The target is a DUF177 domain-containing protein from Helicobacter.

Target sequence: MQFEMRKIAFNAPKAFSLEHEGVVLEGEVVRVGAKLFRLEACLKGELMLICDTSGKEFKKSLDESLVLHISDGLWDTQSQSLDFDNLDVIESFNGFIDLSEILRSEVESIKLDYHYAD

Starting nanobody, numbered sequentially like the target: DVQLVESGGGLVQPGGSLRLSCAASGRPLSRLTMGWFRQAPGKEREFVVAIGSGGRTKDAVSLEGRFTISRDNAKNTVYLQINSLRPEDTAVYYCASRDRFYDGSVLSPKDYHYWGQGTLVTVSS

Backbone model:
């Protein structure tokens, strides 16, 4: 699932819902600058993880709020607006917001965290 | 939980250089925004420099580029290179971290959720 950046307007959020490995990402994308977009979403579901102390598989419930920023091209923090001072902007160079890749990447990042079974 | 351990502080002469290290555990640097702050006696904690999970940096303009952050993802460690040391750089230096997508300012101590214990840098003639 991808959103074309040129079709996302100020004050006109574009809604989405998608699933990967039992994890649902559901929310909206809105344009907040000429080359900047804000994604607000919920990350919900269950993910199979490995307990870092026992080595055994377990299911972890997810219920998190997620706020991301995506730029159209290179994001230069030294020349940005005075009100936005974030170093962790997802840069896109093809004119699309790739929601499937965002969800896949977040799931993989969670898997790389240190986990303990409940 | 993220744990941060600073090292490399000590006594240096004006004009000297020093490299501080911050070893992170609990999460890879690819998931973290990392920052360096300092606190001189009787003053508030002050922003020095930060690095995002993707390697983008921002430094305090008042420090005139004398402070450079770097990282080694394989060692899960960030570094602070301090050059042209001045007596006014004497402070406890703190490493701090937050989730890479936390919606806050890299300049503000309140927007960092994990802190090291600090390492003392003393600059004296």
């Amino acid at each position: 699932m991808q959103f074309e950046m040129r079709k996302i307007a100020f004050n006109a959020p574009k809604a989405f819902s998608l699933e990967h490995e039992g994890v649902v990402l559901e929310g909206e994308v809105v344009r907040v600058g000429a080359k900047l977009f804000r994604l607000e979403a919920c990350l919900k579901g269950e993910l199979m993880l490995i307990c870092d102390t026992s080595g055994k598989e377990f299911k972890k419930s997810l219920d998190e709020s997620l706020v991301l920023h995506i730029s159209d091209g290179l994001w230069d923090t030294q020349s940005q607006s005075l009100d936005f001072d974030n170093l962790d902007v997802i840069e896109s160079f093809n004119g699309f917001i790739d929601l499937s890749e965002i969800l896949r990447s977040e799931v993989e990042s969670i898997k790389l965290d240190y986990h303990y079974a409940d | 939980d993220v744990q941060l351990v600073e090292s490399g502080g000590g006594l240096v002469q004006p004009g000297g250089s020093l490299r501080l290290s911050c070893a992170a555990s609990g999460r890879p640097l690819s998931r973290l925004t990392m920052g360096w702050f300092r606190q001189a006696p009787g003053k508030e904690r002050e922003f020095v420099v930060a690095i995002g999970s993707g390697g983008r940096t921002k430094d305090a303009v008042s420090l005139e580029g004398r402070f450079t952050i770097s990282r080694d993802n394989a060692k899960n460690t960030v570094y602070l290179q301090i050059n042209s040391l001045r007596p006014e750089d004497t402070a406890v230096y703190y490493c701090a971290s937050r989730d890479r997508f936390y919606d806050g300012s890299v300049l503000s101590p309140k927007d960092y959720h994990y802190w090291g214990q600090g390492t003392l840098v003393t600059v004296s003639s």

All structures and effects described here come from a prediction model and may not reflect real binding.

## Design 1: K58R, R100F and D103N

In the starting nanobody, our current lead, K58 rests against target D85. R100 forms a salt bridge with target E106 and a hydrogen bond with S109, while D103 pairs with target R38 and touches V67.

The triple variant is predicted to be a weaker binder than the current lead. The model cannot place it reliably. Removing two charge pairs may be responsible, but no swap is tested alone.

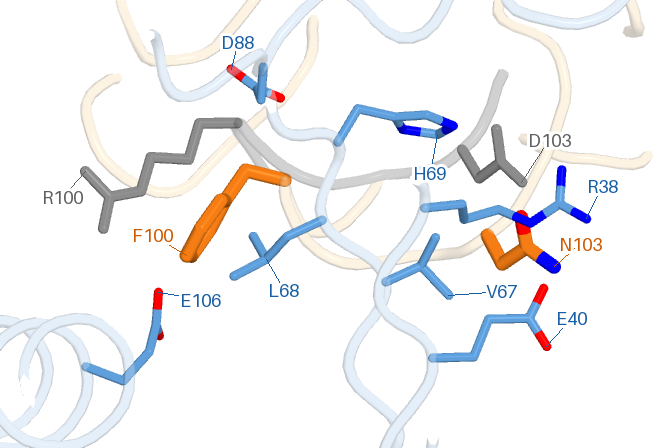
D103N and R100F near target R38, V67 and E106, with old side chains gray, new ones orange and target residues blue. These views use one predicted model apiece and draw its polar contacts as dashes; the description keeps to bonds found in a majority of the models.

## Design 2: S53R

S53, in CDR2, hydrogen-bonds to target D88 through both backbone and side chain.

Given S53R, the model expects diminished binding. No dependable pose emerges. Although arginine complements aspartate in charge, it is probably too long to replace serine's close-range bond.

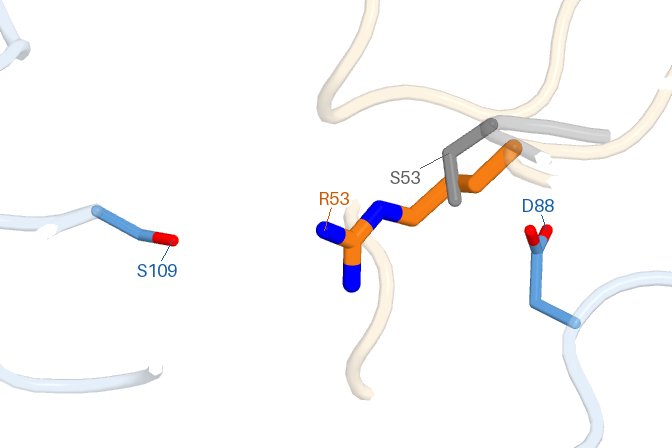
S53R laid onto the earlier pose, beside target D88 and S109.

## Design 3: R27P

R27, in CDR1, only grazes target D113.

Under R27P, the interface is predicted to weaken, and the binder's placement becomes uncertain. So marginal a contact hardly explains this, though proline may restrict the loop's shape.

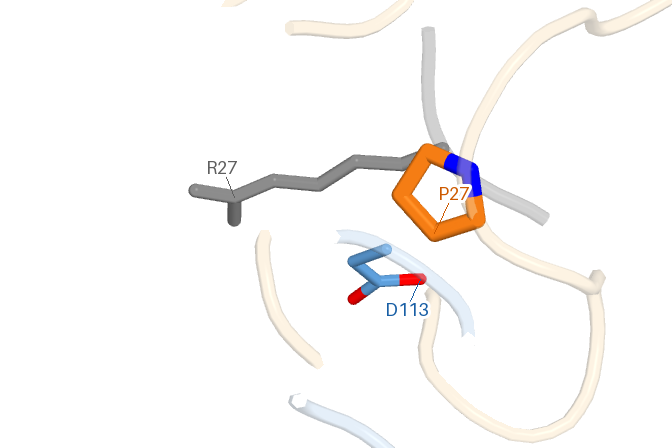
R27P beside target D113.

## Design 4: G52L

G52, in CDR2, makes faint contact with target L87 and D88.

G52L disfavors binding in the model, which finds no convincing pose. Glycine may be what lets the loop approach D88, with little room for a side chain.

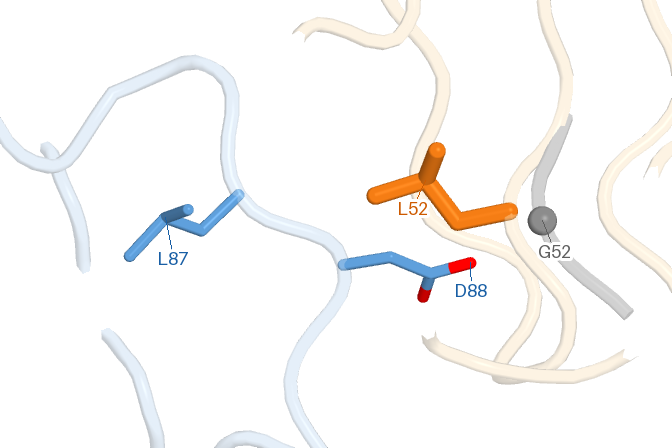
G52L beside target L87 and D88.

## Design 5: G26H, P28S and D103E

G26 brushes target Y114, and P28 brushes target L112 and D113. D103 has its contacts with target R38 and V67.

The prediction for this trio is a probable improvement, and it becomes the current lead. H26 hydrogen-bonds to target Y116, S28 sits against D113 and bonds to it through the backbone, and E103 keeps both earlier contacts. Binder R27 gains a salt bridge with target D113, and G54 a backbone bond to target D88. Better anchoring of CDR1 is a plausible reason, though the credit cannot be divided among the swaps.

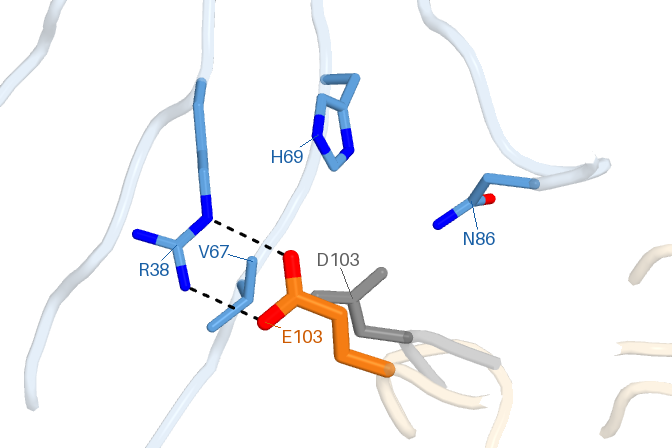
D103E near target R38, V67, H69 and N86.

## Design 6: L107I

L107, in CDR3, lies at the edge of the interface, skimming target L82 and D85.

The L107I variant is predicted to bind more strongly than the current lead and replaces it. I107 only skims target D85, while binder H26 and R56 lose their hydrogen bonds to target Y116 and W75, respectively. The contacts do not explain the gain.

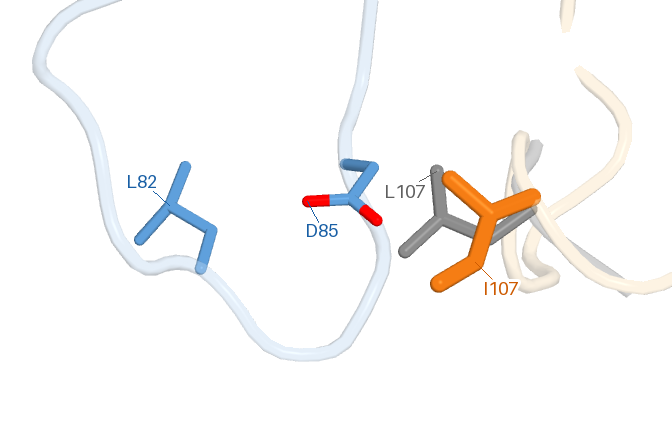
L107I near target L82 and D85.

## Design 7: S30G and G52L

S30 lightly touches target S109, and G52 lightly touches target L87 and D88.

Given these swaps, the model expects greatly diminished binding. It settles on no reliable pose. Leucine at 52 was already unfavorable alone, so crowding there is a reasonable suspect, while the role of S30G stays unknown.

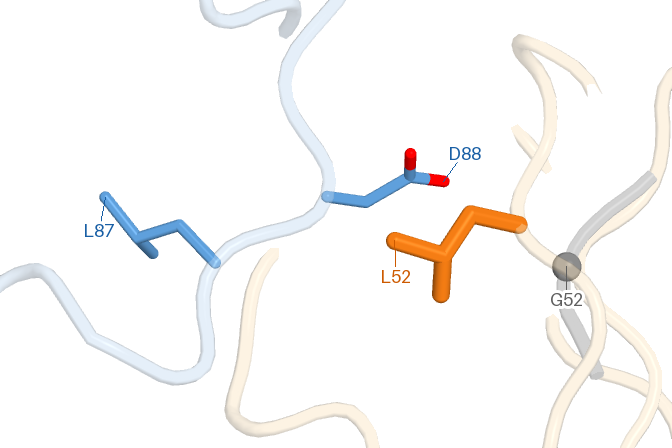
G52L, made together with S30G, beside target L87 and D88.

## Design 8: F101K

F101, in CDR3, lies against target L66, L68 and D88.

Under F101K, the modelled interface becomes much weaker. K101 merely grazes target S65 and V67, and binder G54 loses its bond to target D88. The leucines on this target strand probably need a broad nonpolar partner, which a flexible, charged lysine does not supply.

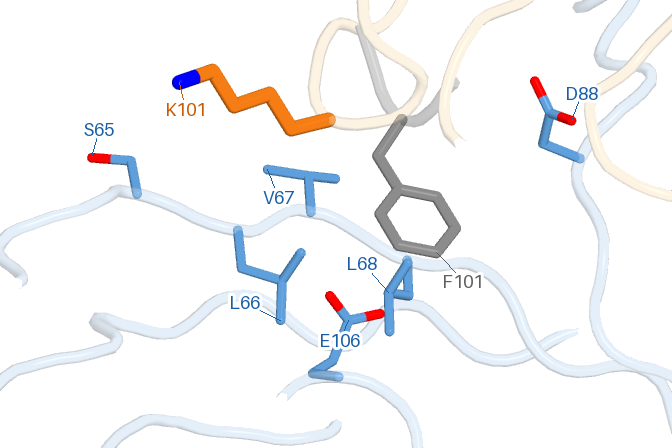
F101K near target S65, L66, V67 and L68.

## Design 9: R31Y

R31, in CDR1, forms salt bridges with target E106 and D113 and a hydrogen bond with target S109.

R31Y strongly disfavors predicted binding, leaving the pose unresolved. Tyrosine can donate a hydrogen bond, but it lacks the positive charge that seems to suit this acidic patch.

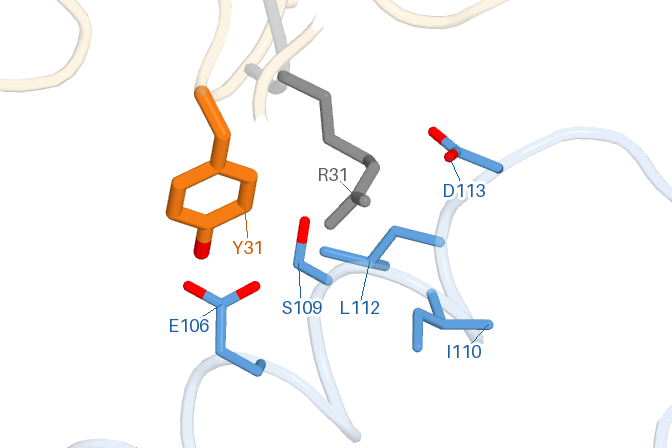
R31Y near target E106, S109 and D113.

## Design 10: R27Y, S53T and T57P

R27 pairs with target D113, S53 bonds twice to target D88, and T57 just reaches target T77 and L87.

The forecast for this combination is a probable, large impairment. Y27 has no stable target contact, and binder S28 and R31 lose their packing against target D113. T53 retains both bonds to D88, and P57 still grazes L87. A loosened CDR1 could be the cause, but so could proline's constraint on CDR2.

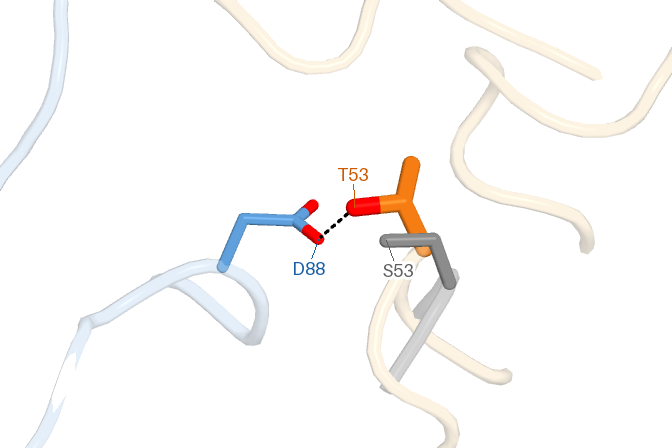
S53T beside target D88.

## Design 11: G54Y

G54, in CDR2, contributes a backbone hydrogen bond to target D88.

Set against the current lead, the G54Y variant is a stronger predicted binder and takes its place. Y54 nestles against target L68, I90 and E106 and hydrogen-bonds to E106. CDR1 also adjusts: S30 engages target S109, R31 trades target E106 for E64, and R27 loses its salt bridge. Tyrosine likely fits because its ring covers nonpolar surface while its hydroxyl reaches an acid.

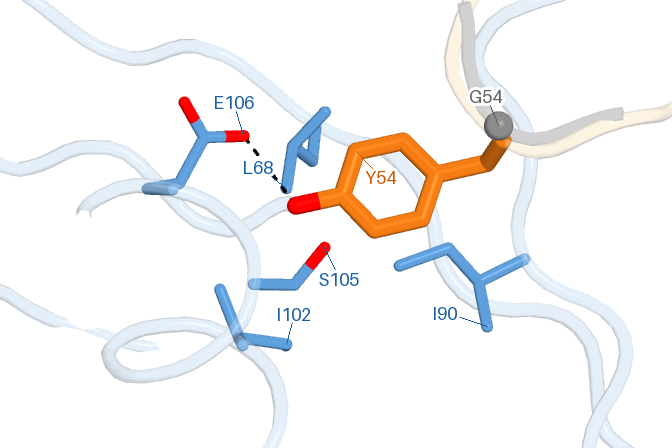
G54Y, with the old binder laid onto the new pose, near target L68, I90 and E106.

## Design 12: Y54L

Y54 spans target L68, I90 and E106.

Given Y54L, the model expects sharply diminished binding. L54 touches target I90 and D88 and restores the backbone bond to D88, but loses L68 and E106. Binder S30 also lets go of target S109. Nonpolar bulk alone seems insufficient, suggesting that tyrosine's reach, ring or hydroxyl matters.

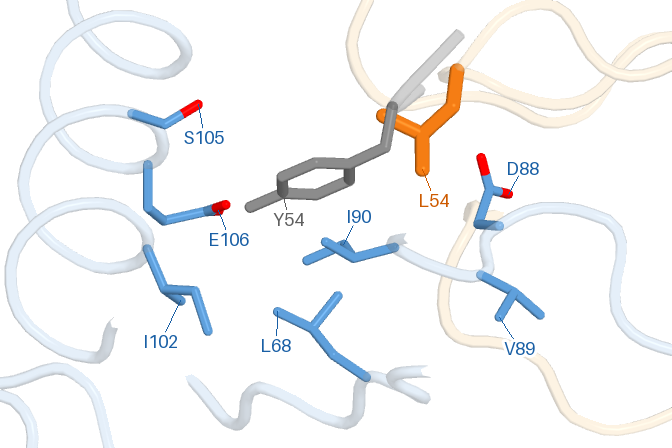
Y54L near target L68, D88, I90 and E106.

## Design 13: G52I

In the current lead, G52 has only a glancing contact with target L87.

Under G52I, the interface is expected to become far weaker. I52 presses on target D88 and the binder shifts. CDR3 picks up contacts, but Y54 loses target L68 and its bond to E106. As with leucine, the side chain probably takes up room needed for a close fit.

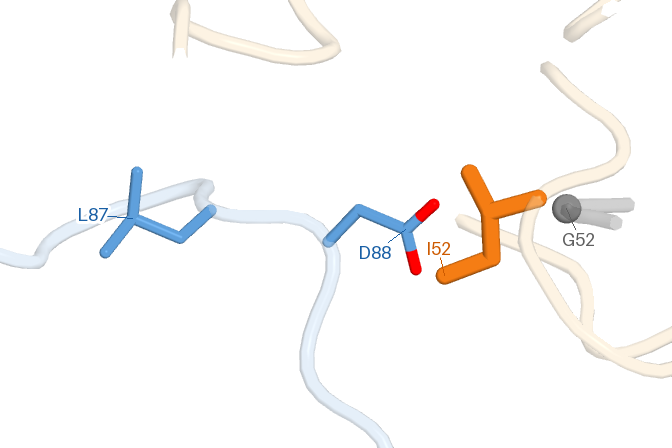
G52I beside target L87 and D88.

## Design 14: I51W

I51 makes minimal contact with target L87.

I51W heavily disfavors binding in the model. W51 finds no lasting target contact. Although CDR1 regains salt bridges, binder F101 loses target V67 and V106 loses its backbone bond to target D85. The large ring may disturb how the nanobody's loops are supported.

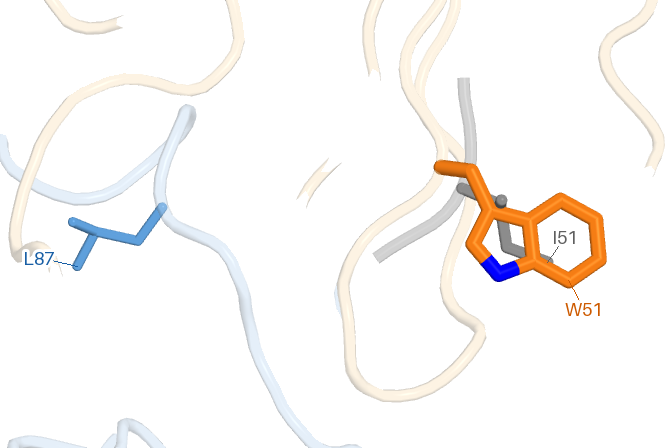
I51W near target L87.

## Design 15: G52R, Y54H and R100D

G52 grazes target L87, Y54 covers target L68, I90 and E106, and R100 pairs with that same E106.

The model's verdict on these swaps is a probable, severe impairment, with no trustworthy pose. Each could contribute: R52 adds bulk, H54 shortens the aromatic side chain, and D100 puts a negative charge where a positive one faced glutamate.

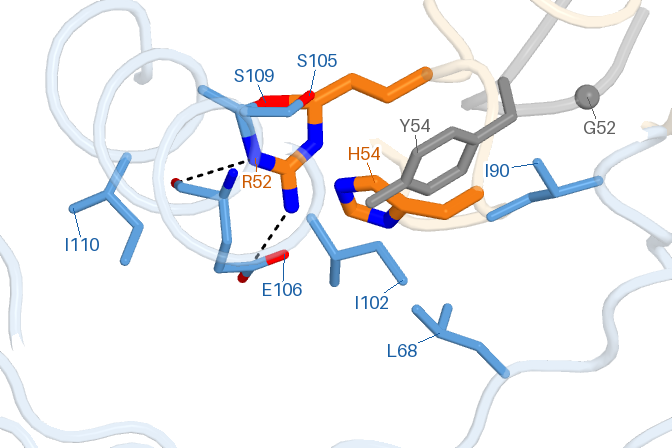
Y54H and G52R near target L68, I90 and E106.

## Design 16: R56K and V106K

R56 leans on target W75 and L87 and forms a salt bridge with target E91. Binder V106 touches target D85 and L87, with a backbone bond to D85.

The double variant is predicted to bind more strongly and becomes the current lead. K56 keeps target E91 and L87, bonds to the W75 backbone and touches T77. K106 keeps L87 and the backbone bond, while binder K58 loses a salt bridge with target D85. Lysine's nonpolar stem and charged tip may suit this mixed surface, but neither swap is isolated.

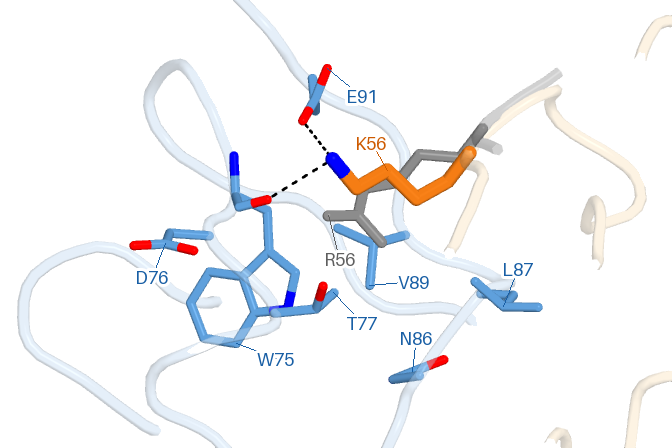
R56K near target W75, T77, L87 and E91.

## What this target wants

Design 16 is the best overall, with a confidently modelled interface and far better predicted binding than the start. It carries G26H, P28S, G54Y, R56K, D103E, V106K and L107I.

Final sequence: DVQLVESGGGLVQPGGSLRLSCAASHRSLSRLTMGWFRQAPGKEREFVVAIGSYGKTKDAVSLEGRFTISRDNAKNTVYLQINSLRPEDTAVYYCASRDRFYEGSKISPKDYHYWGQGTLVTVSS

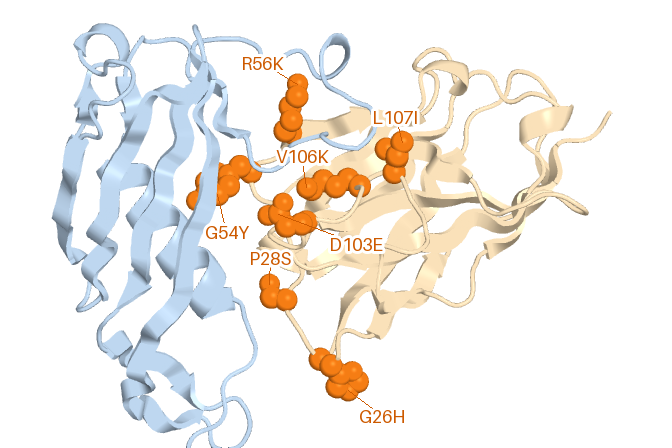
The final complex, with the target pale blue, the binder pale orange and side chains that differ from the start as orange spheres.

The predictions favor two aromatic anchors on the binder: F101 against target L66, V67 and L68, and Y54 against target L68 and I90, with a hydrogen bond to E106. They also favor positive charges facing the target's acids, with binder R31, K56 and R100 meeting E64, E91 and E106, respectively. Small polar residues complete the fit, with binder S28 at target D113, S30 at S109 and S53 at D88.

The model argues for keeping glycine at binder position 52 and avoiding large replacements such as W51 and R53. It also disfavors proline at 27, lysine at 101, leucine at 54 and removing the charge at 31. The support is firmest where a swap was tested alone.